# Substitutions in a minibinder against the ACYPI008600 protein

The binder covered a surface of the ACYPI008600 protein, from Neoptera, formed by two loops and their adjoining helices. The loops presented an isoleucine, a proline and the accessible backbone of several glycines, while the helices supplied charged side chains. All structures and changes in binding described here were computed, not measured.

Target sequence: MVVKVYMSGISGNKEVKKRQQRVTMILDSKSITYDLVDITEPGKEDEKAYMQTNSKTKDGSKNALPPQIFNDDVYCGDYDDFDTANELDELDKFFDISTKSPPKELNGSTTVEDVKVETTNEDNDTNDGTN

Starting sequence of the 94-residue minibinder: SEEEEEEIKEEREDMIETLEKLLKYAEYKNKLSAEKKEEMLNAFYEFEDTGGKSLKKLEKLFKLIKKYAKKSEDFDLDEQYKNAKEFLEEYYDN

Predicted structure:
């Protein structure tokens, strides 16, 4: 799990700056490890393009604005998604870390649908009066 | 309060850091000559030498950036200048 926060180090937009700072502050406070990717650093053209191509705007805006948050190259959401998830205590869903492989022994090993039949009755009521 | 003064100082330092990054971005994107790079860098140092507090040095710096940097969707120079100027005017007597 590698959380990446795409950000702009040269933004003059106060809202973008505040949003970027709040994301890192929350991640730090919850001890979540993350990498910052400054899309405006020299040589980061590919990373900027990746963020713009793979981020989804909700209202059809022209370009996704930082911050944009990914986990293992899976898009998690923008600031609004992150903030909402944090306020609802649902960051595990936001990062999709509550999804784990089903335990093999819990789902696959107890094959066949024996749960109900087993509990109701195994008794064969054959009226066979042998002595 | 001491907590308020620390917050103002942190905002000023963030402004200075953002401006330094903007210079590096402008140099890179516009492939500036050594002379133009040095001219912008000197204006930045003059601003930084005031502790990042001089509106006149800030204005000189932004005039040079506007002169040498092409417009870009990655930043809005007028917005950046406005925000930096308002910060300085609010907290420092220029």
């Amino acid at each position: 799990m590698v959380v990446k926060v795409y950000m702009s180090g040269i933004s003059g937009n106060k809202e973008v700056k505040k949003r970027q700072q709040r994301v890192t502050m929350i991640l730090d406070s919850k001890s979540i490890t993350y990498d910052l990717v400054d899309i405006t650093e020299p040589g980061k053209e590919d990373e900027k393009a990746y963020m713009q191509t793979n981020s989804k705007t909700k209202d059809g805006s022209k370009n996704a604005l930082p911050p944009q948050i990914f986990n293992d190259d899976v898009y998690c959401g923008d600031y609004d998604d992150f903030d909402t998830a944090n306020e609802l205590d649902e960051l595990d869903k936001f990062f999709d870390i509550s999804t784990k492989s089903p335990p093999k022994e819990l789902n696959g090993s107890t094959t066949v649908e024996d749960v109900k039949v087993e509990t109701t009755n195994e008794d064969n009521d054959t009226n066979d009066g042998t002595n | 309060s001491e907590e308020e003064e620390e917050e103002i100082k942190e905002e000023r330092e963030d402004m200075i850091e953002t401006l330094e990054k903007l210079l590096k971005y402008a140099e890179y994107k516009n492939k500036l000559s050594a002379e133009k790079k040095e001219e912008m860098l000197n204006a930045f140092y003059e601003f930084e030498d005031t502790g990042g507090k001089s509106l006149k040095k800030l204005e000189k710096l932004f005039k040079l950036i506007k002169k040498y940097a092409k417009k870009s969707e990655d930043f809005d120079l007028d917005e950046q200048y406005k925000n930096a100027k308002e910060f300085l005017e609010e907290y420092y007597d220029n």

In the starting model, binder residues Thr18, Leu22, Tyr25 and Phe75 gathered around target Ile10. Binder Tyr28 lay against target Pro42 and hydrogen-bonded to Glu45 and the Gly43 backbone. Binder Gln80 and Asn83 hydrogen-bonded to the backbone of target Ile10 and Gly12, respectively, and binder Asp14 and Asp74 formed salt bridges with target Lys17 and Lys48. Each step modified the best design so far, termed the incumbent, and was compared with it.

## Step 1. F75I

Carrying F75I, the binder was predicted to attach less firmly. Phe75, in the binder loop before helix 4, had rested on target Ile10, whereas the isoleucine could not be placed reliably. A shorter, branched side chain may have fitted less well, although its uncertain position left this unresolved. Phe75 was retained.

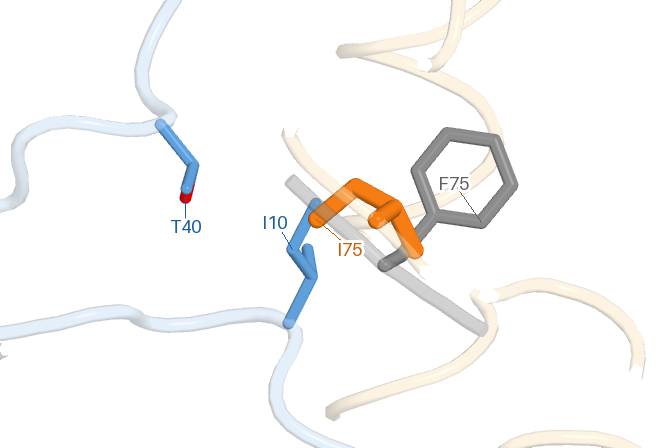
F75I is shown near target Ile10 and Thr40, with the old side chain in gray, the new one in orange and target residues in blue. Only one of the repeated predictions is pictured each time, with dashes for its possible hydrogen bonds; the description keeps to bonds found in a majority of the models.

## Step 2. A84Y

A84Y amounted to an upgrade in predicted binding and was carried forward. Neither alanine nor tyrosine at this position in binder helix 4 touched the target consistently, so the contacts did not explain the gain. The larger ring may have acted through packing within the binder.

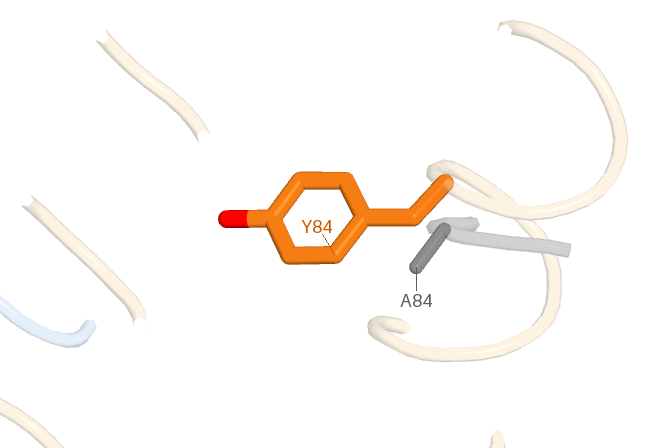
A84Y is shown with no target residue close enough to be drawn.

## Step 3. F75M

All told, the F75M variant was predicted to bind more weakly. Methionine preserved the loop's contact with target Ile10, but binder Lys29 now lay near the like-charged target Lys48. That repulsion, or the exchange of a rigid ring for a flexible chain, may have been costly in this background. The incumbent was unchanged.

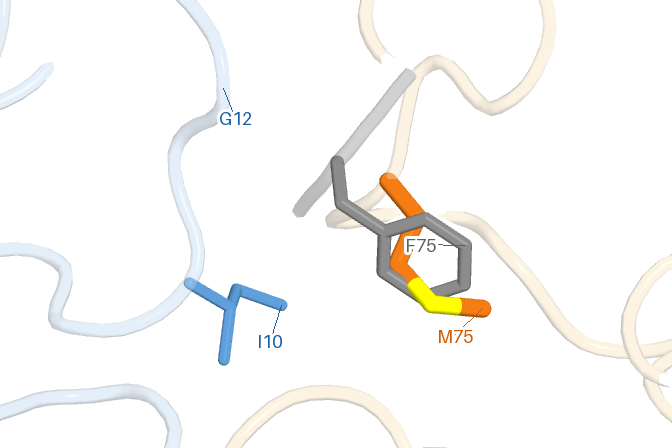
F75M is shown beside target Ile10 and Gly12.

## Step 4. Q80L

As for Q80L, the modelled binder held the target more tightly and became the incumbent. Gln80, in binder helix 4, had lain against target Gly12, and leucine did the same. New contacts appeared between binder Lys21 and target Ile10, binder Tyr28 and target Gly43, and binder Glu79 and target Gly12. A nonpolar side chain is cheaper to bury than an amide, which may have helped the binder settle against the loops.

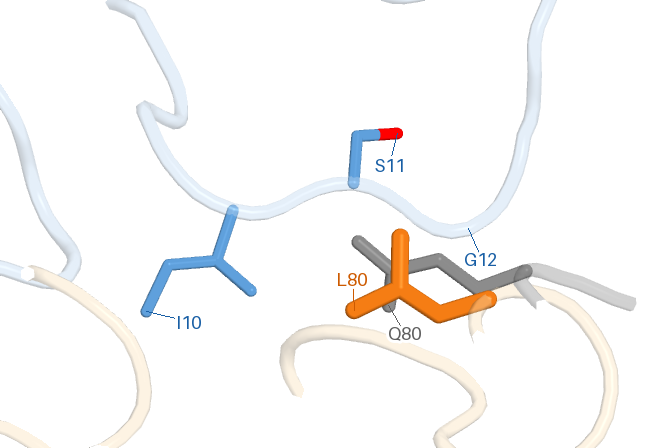
Q80L is shown with target Ile10, Ser11 and Gly12.

## Step 5. E5L/T50S/F75M

Upon E5L/T50S/F75M, the complex was predicted to form less readily. Binder positions 5 and 50, in helices 1 and 2, had no stable target contact before or after, and Met75 took over the contact with target Ile10. Binder Lys21 lost its contact with Ile10, and the incumbent's salt bridge from binder Lys29 to target Glu45 disappeared. This step alone could not assign the decline to one substitution, and none was kept.

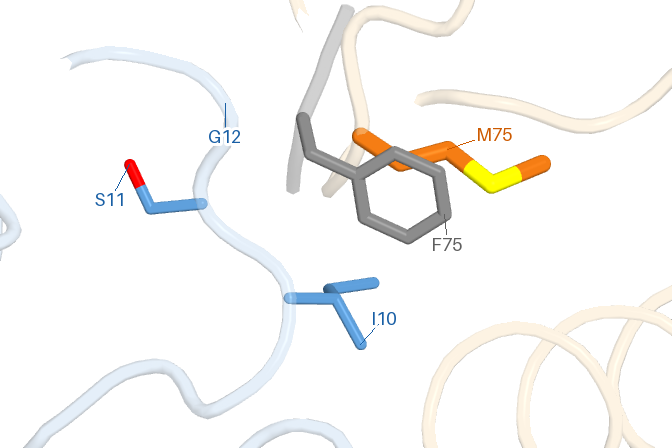
The F75M substitution is shown with target Ile10, Ser11 and Gly12.

## Step 6. F75M

With F75M alone, now in the Leu80 background, the binder was expected to attach far less firmly. Methionine still touched target Ile10, but the same Lys21 and Lys29 contacts were lost, along with the packing of binder Tyr28 against target Gly43. The substitution thus appeared sufficient to disturb how helix 1 met the target, and it was discarded.

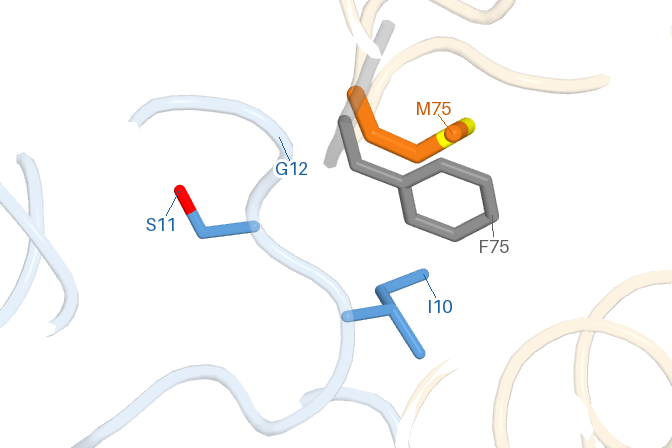
F75M is shown next to target Ile10, Ser11 and Gly12.

## Step 7. E27D

E27D was an essentially neutral substitution for predicted binding. It shortened an acidic side chain in binder helix 1, and neither form engaged the target steadily. Binder Asp74 gained packing against target Lys48 without evident benefit, and the incumbent kept Glu27.

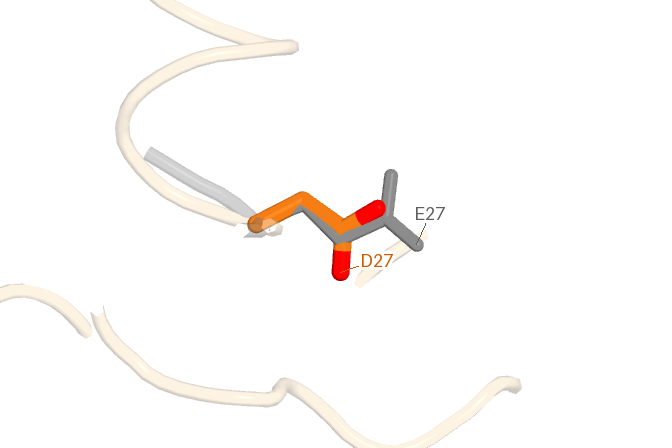
E27D is shown without target residues, none being near enough to draw.

## Step 8. S72D

Overall, the S72D variant bound far more weakly in the prediction and was set aside. Neither residue at this binder loop position made a lasting target contact. Binder Asp74 gained packing against target Lys48, but binder Lys21, Lys29 and Glu79 lost their respective contacts with target Ile10, Glu45 and Gly12. These scattered losses suggested that the added charge altered the loop and, through it, the seating of this binder.

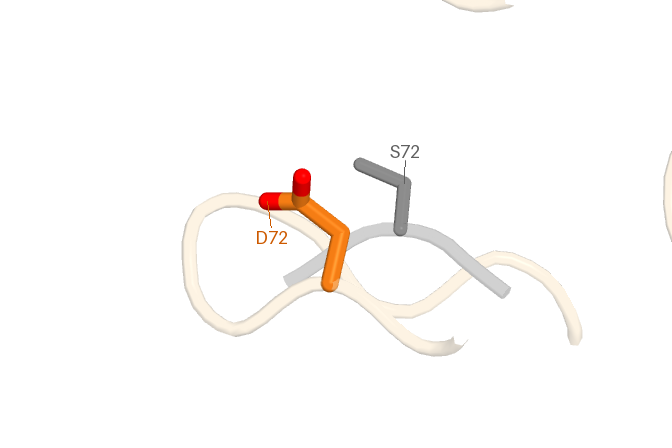
S72D is shown with no target residue within drawing range.

## Step 9. F75N

For F75N, the calculation indicated looser binding. Asparagine maintained the loop's contact with target Ile10 and added a hydrogen bond to its backbone, while binder Lys21 and Lys29 lost their contacts with target Ile10 and Glu45. The new bond apparently did not repay these losses and the cost of placing a polar group against a hydrophobic side chain. Phe75 stayed.

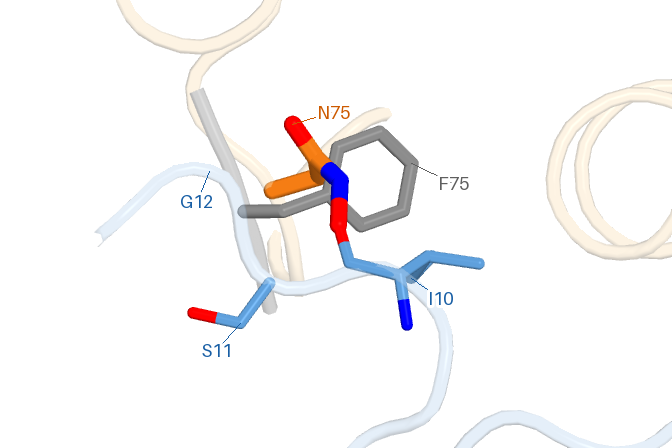
F75N is shown with target Ile10, Ser11 and Gly12.

## Step 10. E79Y

After E79Y, the modelled complex formed less readily. Both glutamate and tyrosine at this site in binder helix 4 lay against target Gly12, so the ring found no additional partner. The contacts gave no clear reason for the decline, and Glu79 was retained.

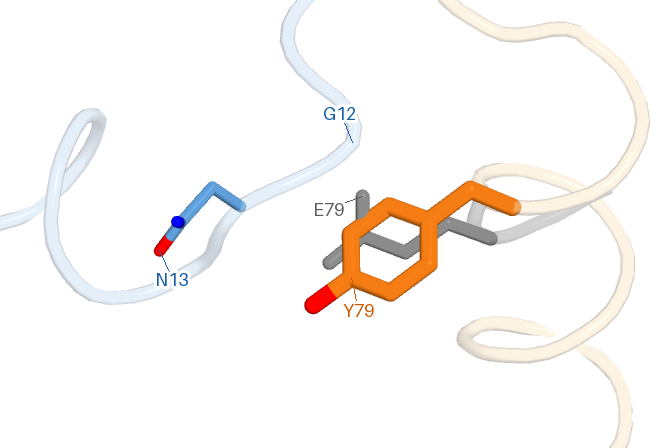
E79Y is shown beside target Gly12 and Asn13.

## Step 11. K63S/F75M/L77P

Carrying K63S/F75M/L77P, the binder was predicted to attach more firmly, and all three substitutions entered the incumbent. Binder positions 63 and 77, in helices 3 and 4, lacked steady target contacts in either form, while Met75 continued to touch target Ile10. Binder Glu86 gained a salt bridge with target Lys14, and binder Asp74 packed against target Lys48, although binder Thr18 and Lys21 withdrew from Ile10.

Because F75M alone had been unfavorable, the gain probably depended on one or both accompanying substitutions. Proline restricts the backbone and could have repositioned the neighboring loop, but no variant isolated its effect.

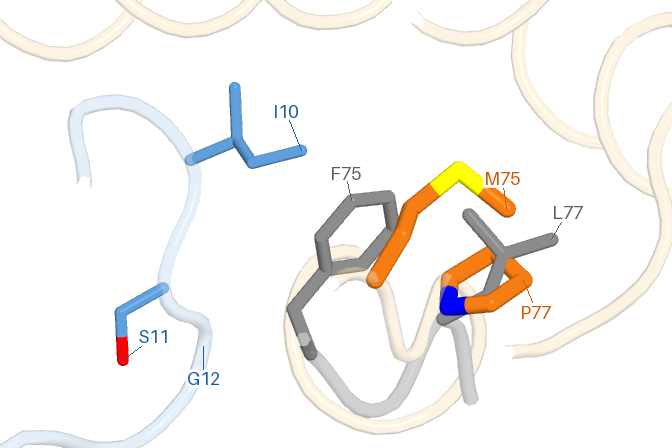
F75M and L77P are shown with target Ile10, Ser11 and Gly12.

## Step 12. Y25R

Y25R represented a large downgrade in predicted binding and was rejected. Tyr25, in binder helix 1, had spanned both target loops by touching Ile10 and Thr40, whereas the position of arginine was uncertain. A flexible, charged chain was probably a poor replacement for a broad ring on this largely nonpolar patch.

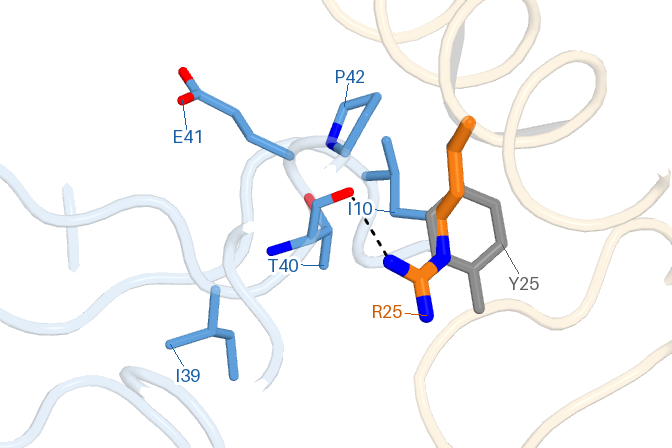
Y25R is shown with target Ile10, Ile39, Thr40, Glu41 and Pro42.

## Step 13. T18Q

On balance, the T18Q variant was computed to bind far more weakly. In the incumbent, Thr18 of helix 1 hydrogen-bonded to target Lys17. Glutamine instead touched target Ile10 and bonded to the backbone of Gly9 and Ser11. Despite these added contacts, the longer side chain may have crowded the site or been costly to strip of water. Thr18 remained.

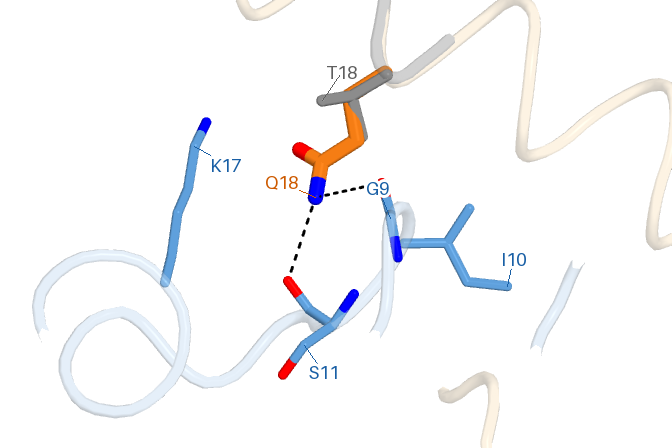
T18Q is shown with target Gly9, Ile10, Ser11 and Lys17.

## Step 14. S72D

On this incumbent, S72D gave tighter predicted binding and was carried forward. Binder loop position 72 again had no steady target contact as either residue, but binder Lys24 gained a contact with target Pro42. The background differed from that of step 8 only by K63S/F75M/L77P, so those substitutions had presumably changed how the loop accommodated aspartate.

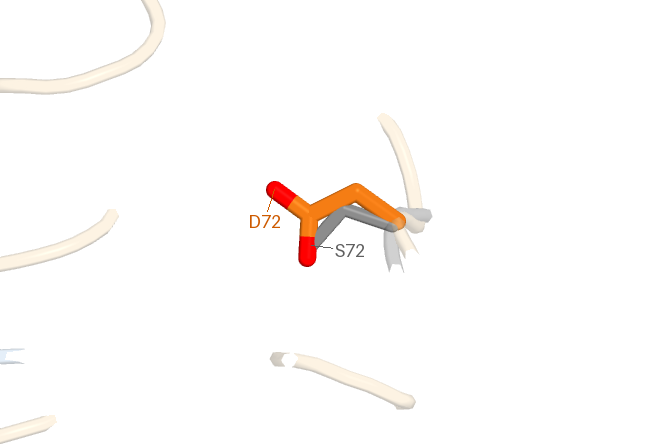
S72D is shown with no target residue near enough to appear.

## Step 15. K24I

Upon K24I, the complex was predicted to form about as readily. Lysine and isoleucine at this position in binder helix 1 both leaned on target Pro42, suggesting that the hydrocarbon portion of lysine already provided enough nonpolar surface. The incumbent kept Lys24.

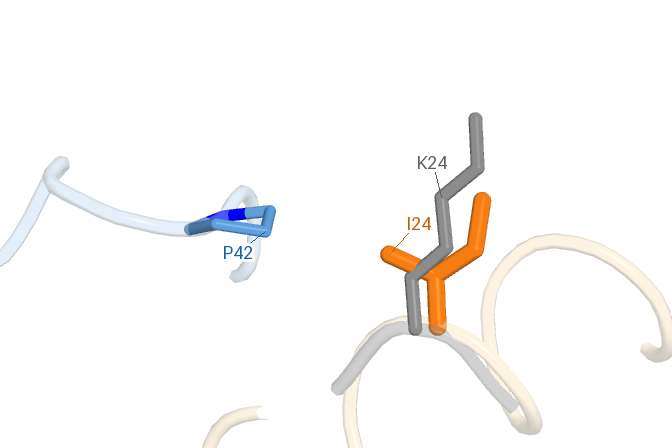
K24I is shown beside target Pro42.

## Step 16. E73D/D74W/N83Y

Bearing E73D/D74W/N83Y, the binder was expected to attach far less firmly. Binder loop residues Glu73 and Asp74 had both formed salt bridges with target Lys48, and Asp74 had also packed against it and Thr40. Asp73 only grazed target Asn63, while Trp74 lay against target Ile39, Lys48 and Pro66 without offering a countercharge. In binder helix 4, Tyr83 kept the contact with target Lys14 and reached Lys17, but lacked the hydrogen bond that Asn83 had made to the Gly12 backbone.

The lost polar interactions plausibly outweighed the added aromatic packing, although the individual effects could not be separated. The variant was discarded.

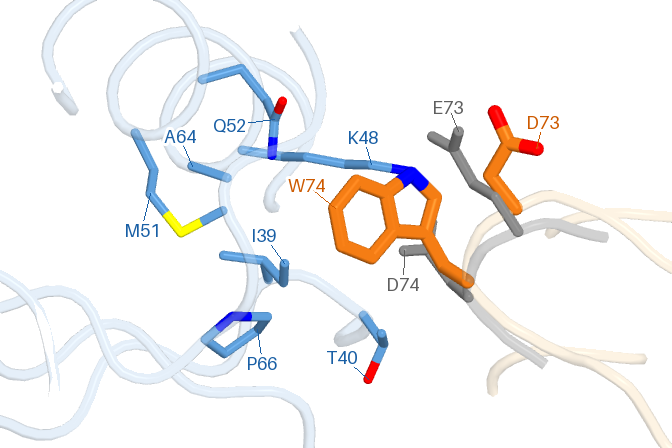
E73D and D74W are shown with target residues including Ile39, Thr40, Lys48 and Pro66.

## Step 17. T18E

T18E was a large downgrade in computed binding and was not adopted. Glutamate replaced the hydrogen bond to target Lys17 with packing and a salt bridge, but binder Lys24 and Asp74 lost their contacts with target Pro42 and Thr40. Together with T18Q, this suggested that a long polar side chain fitted this helix 1 position poorly, even with a complementary charge.

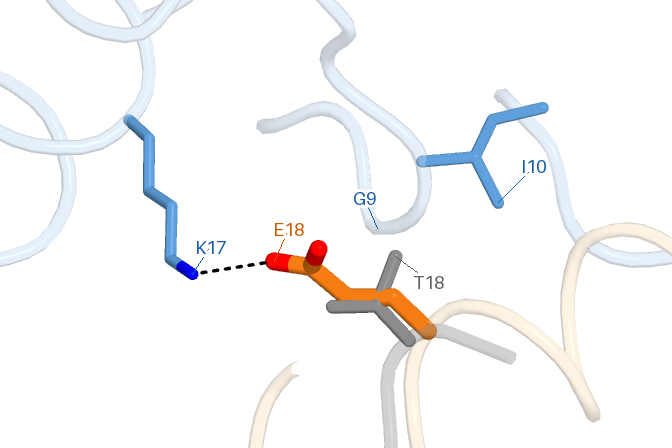
T18E is shown with target Gly9, Ile10 and Lys17.

## Final design

The best design carried K63S/S72D/F75M/L77P/Q80L/A84Y. It was predicted to bind far better than the starting design, and its interface was modelled with confidence.

Final sequence: SEEEEEEIKEEREDMIETLEKLLKYAEYKNKLSAEKKEEMLNAFYEFEDTGGKSLKKLEKLFSLIKKYAKKDEDMDPDELYKNYKEFLEEYYDN

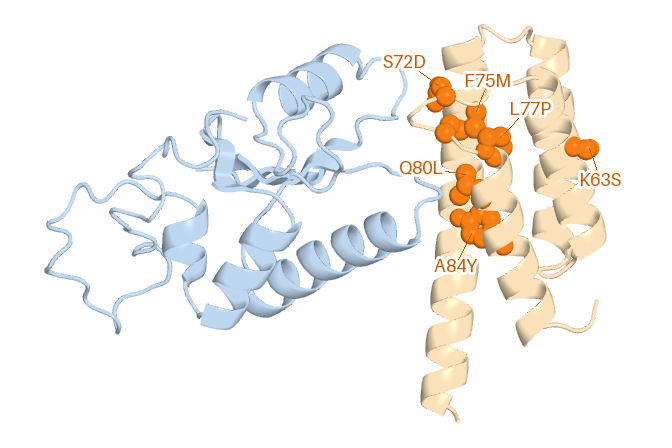
The final complex is shown with the target in pale blue, the binder in pale orange and side chains that differ from the start as orange spheres.

## What the predictions favored

The predictions favored a nonpolar cluster around target Ile10, built from binder Leu22, an aromatic Tyr25 and a large hydrophobic residue at position 75. Phenylalanine outperformed every single replacement tried there, and methionine succeeded only alongside K63S/L77P. Against target Gly12, leucine was preferred to glutamine at binder position 80, and glutamate to tyrosine at 79. Target Pro42 was covered by binder Tyr28, which also hydrogen-bonded to Gly43 and Glu45, and by either lysine or isoleucine at binder position 24.

Around this center, the favored design paired binder Asp14 with target Lys17, Glu86 with target Lys14, Glu73 and Asp74 with target Lys48, and Lys21 with target Asp38. The compact binder residues Thr18 and Asn83 supplied hydrogen bonds. Several of these roles, including those of Leu22 and Tyr28, rested on modelled contacts alone.

The predictions argued against long polar side chains at binder position 18, arginine at 25, and the combined exchange of salt bridges and a backbone hydrogen bond for aromatic bulk. Positions without steady target contact also mattered: Tyr84 helped, whereas Asp72 hurt in one background and helped in another, so such substitutions were best judged in the sequence that would carry them.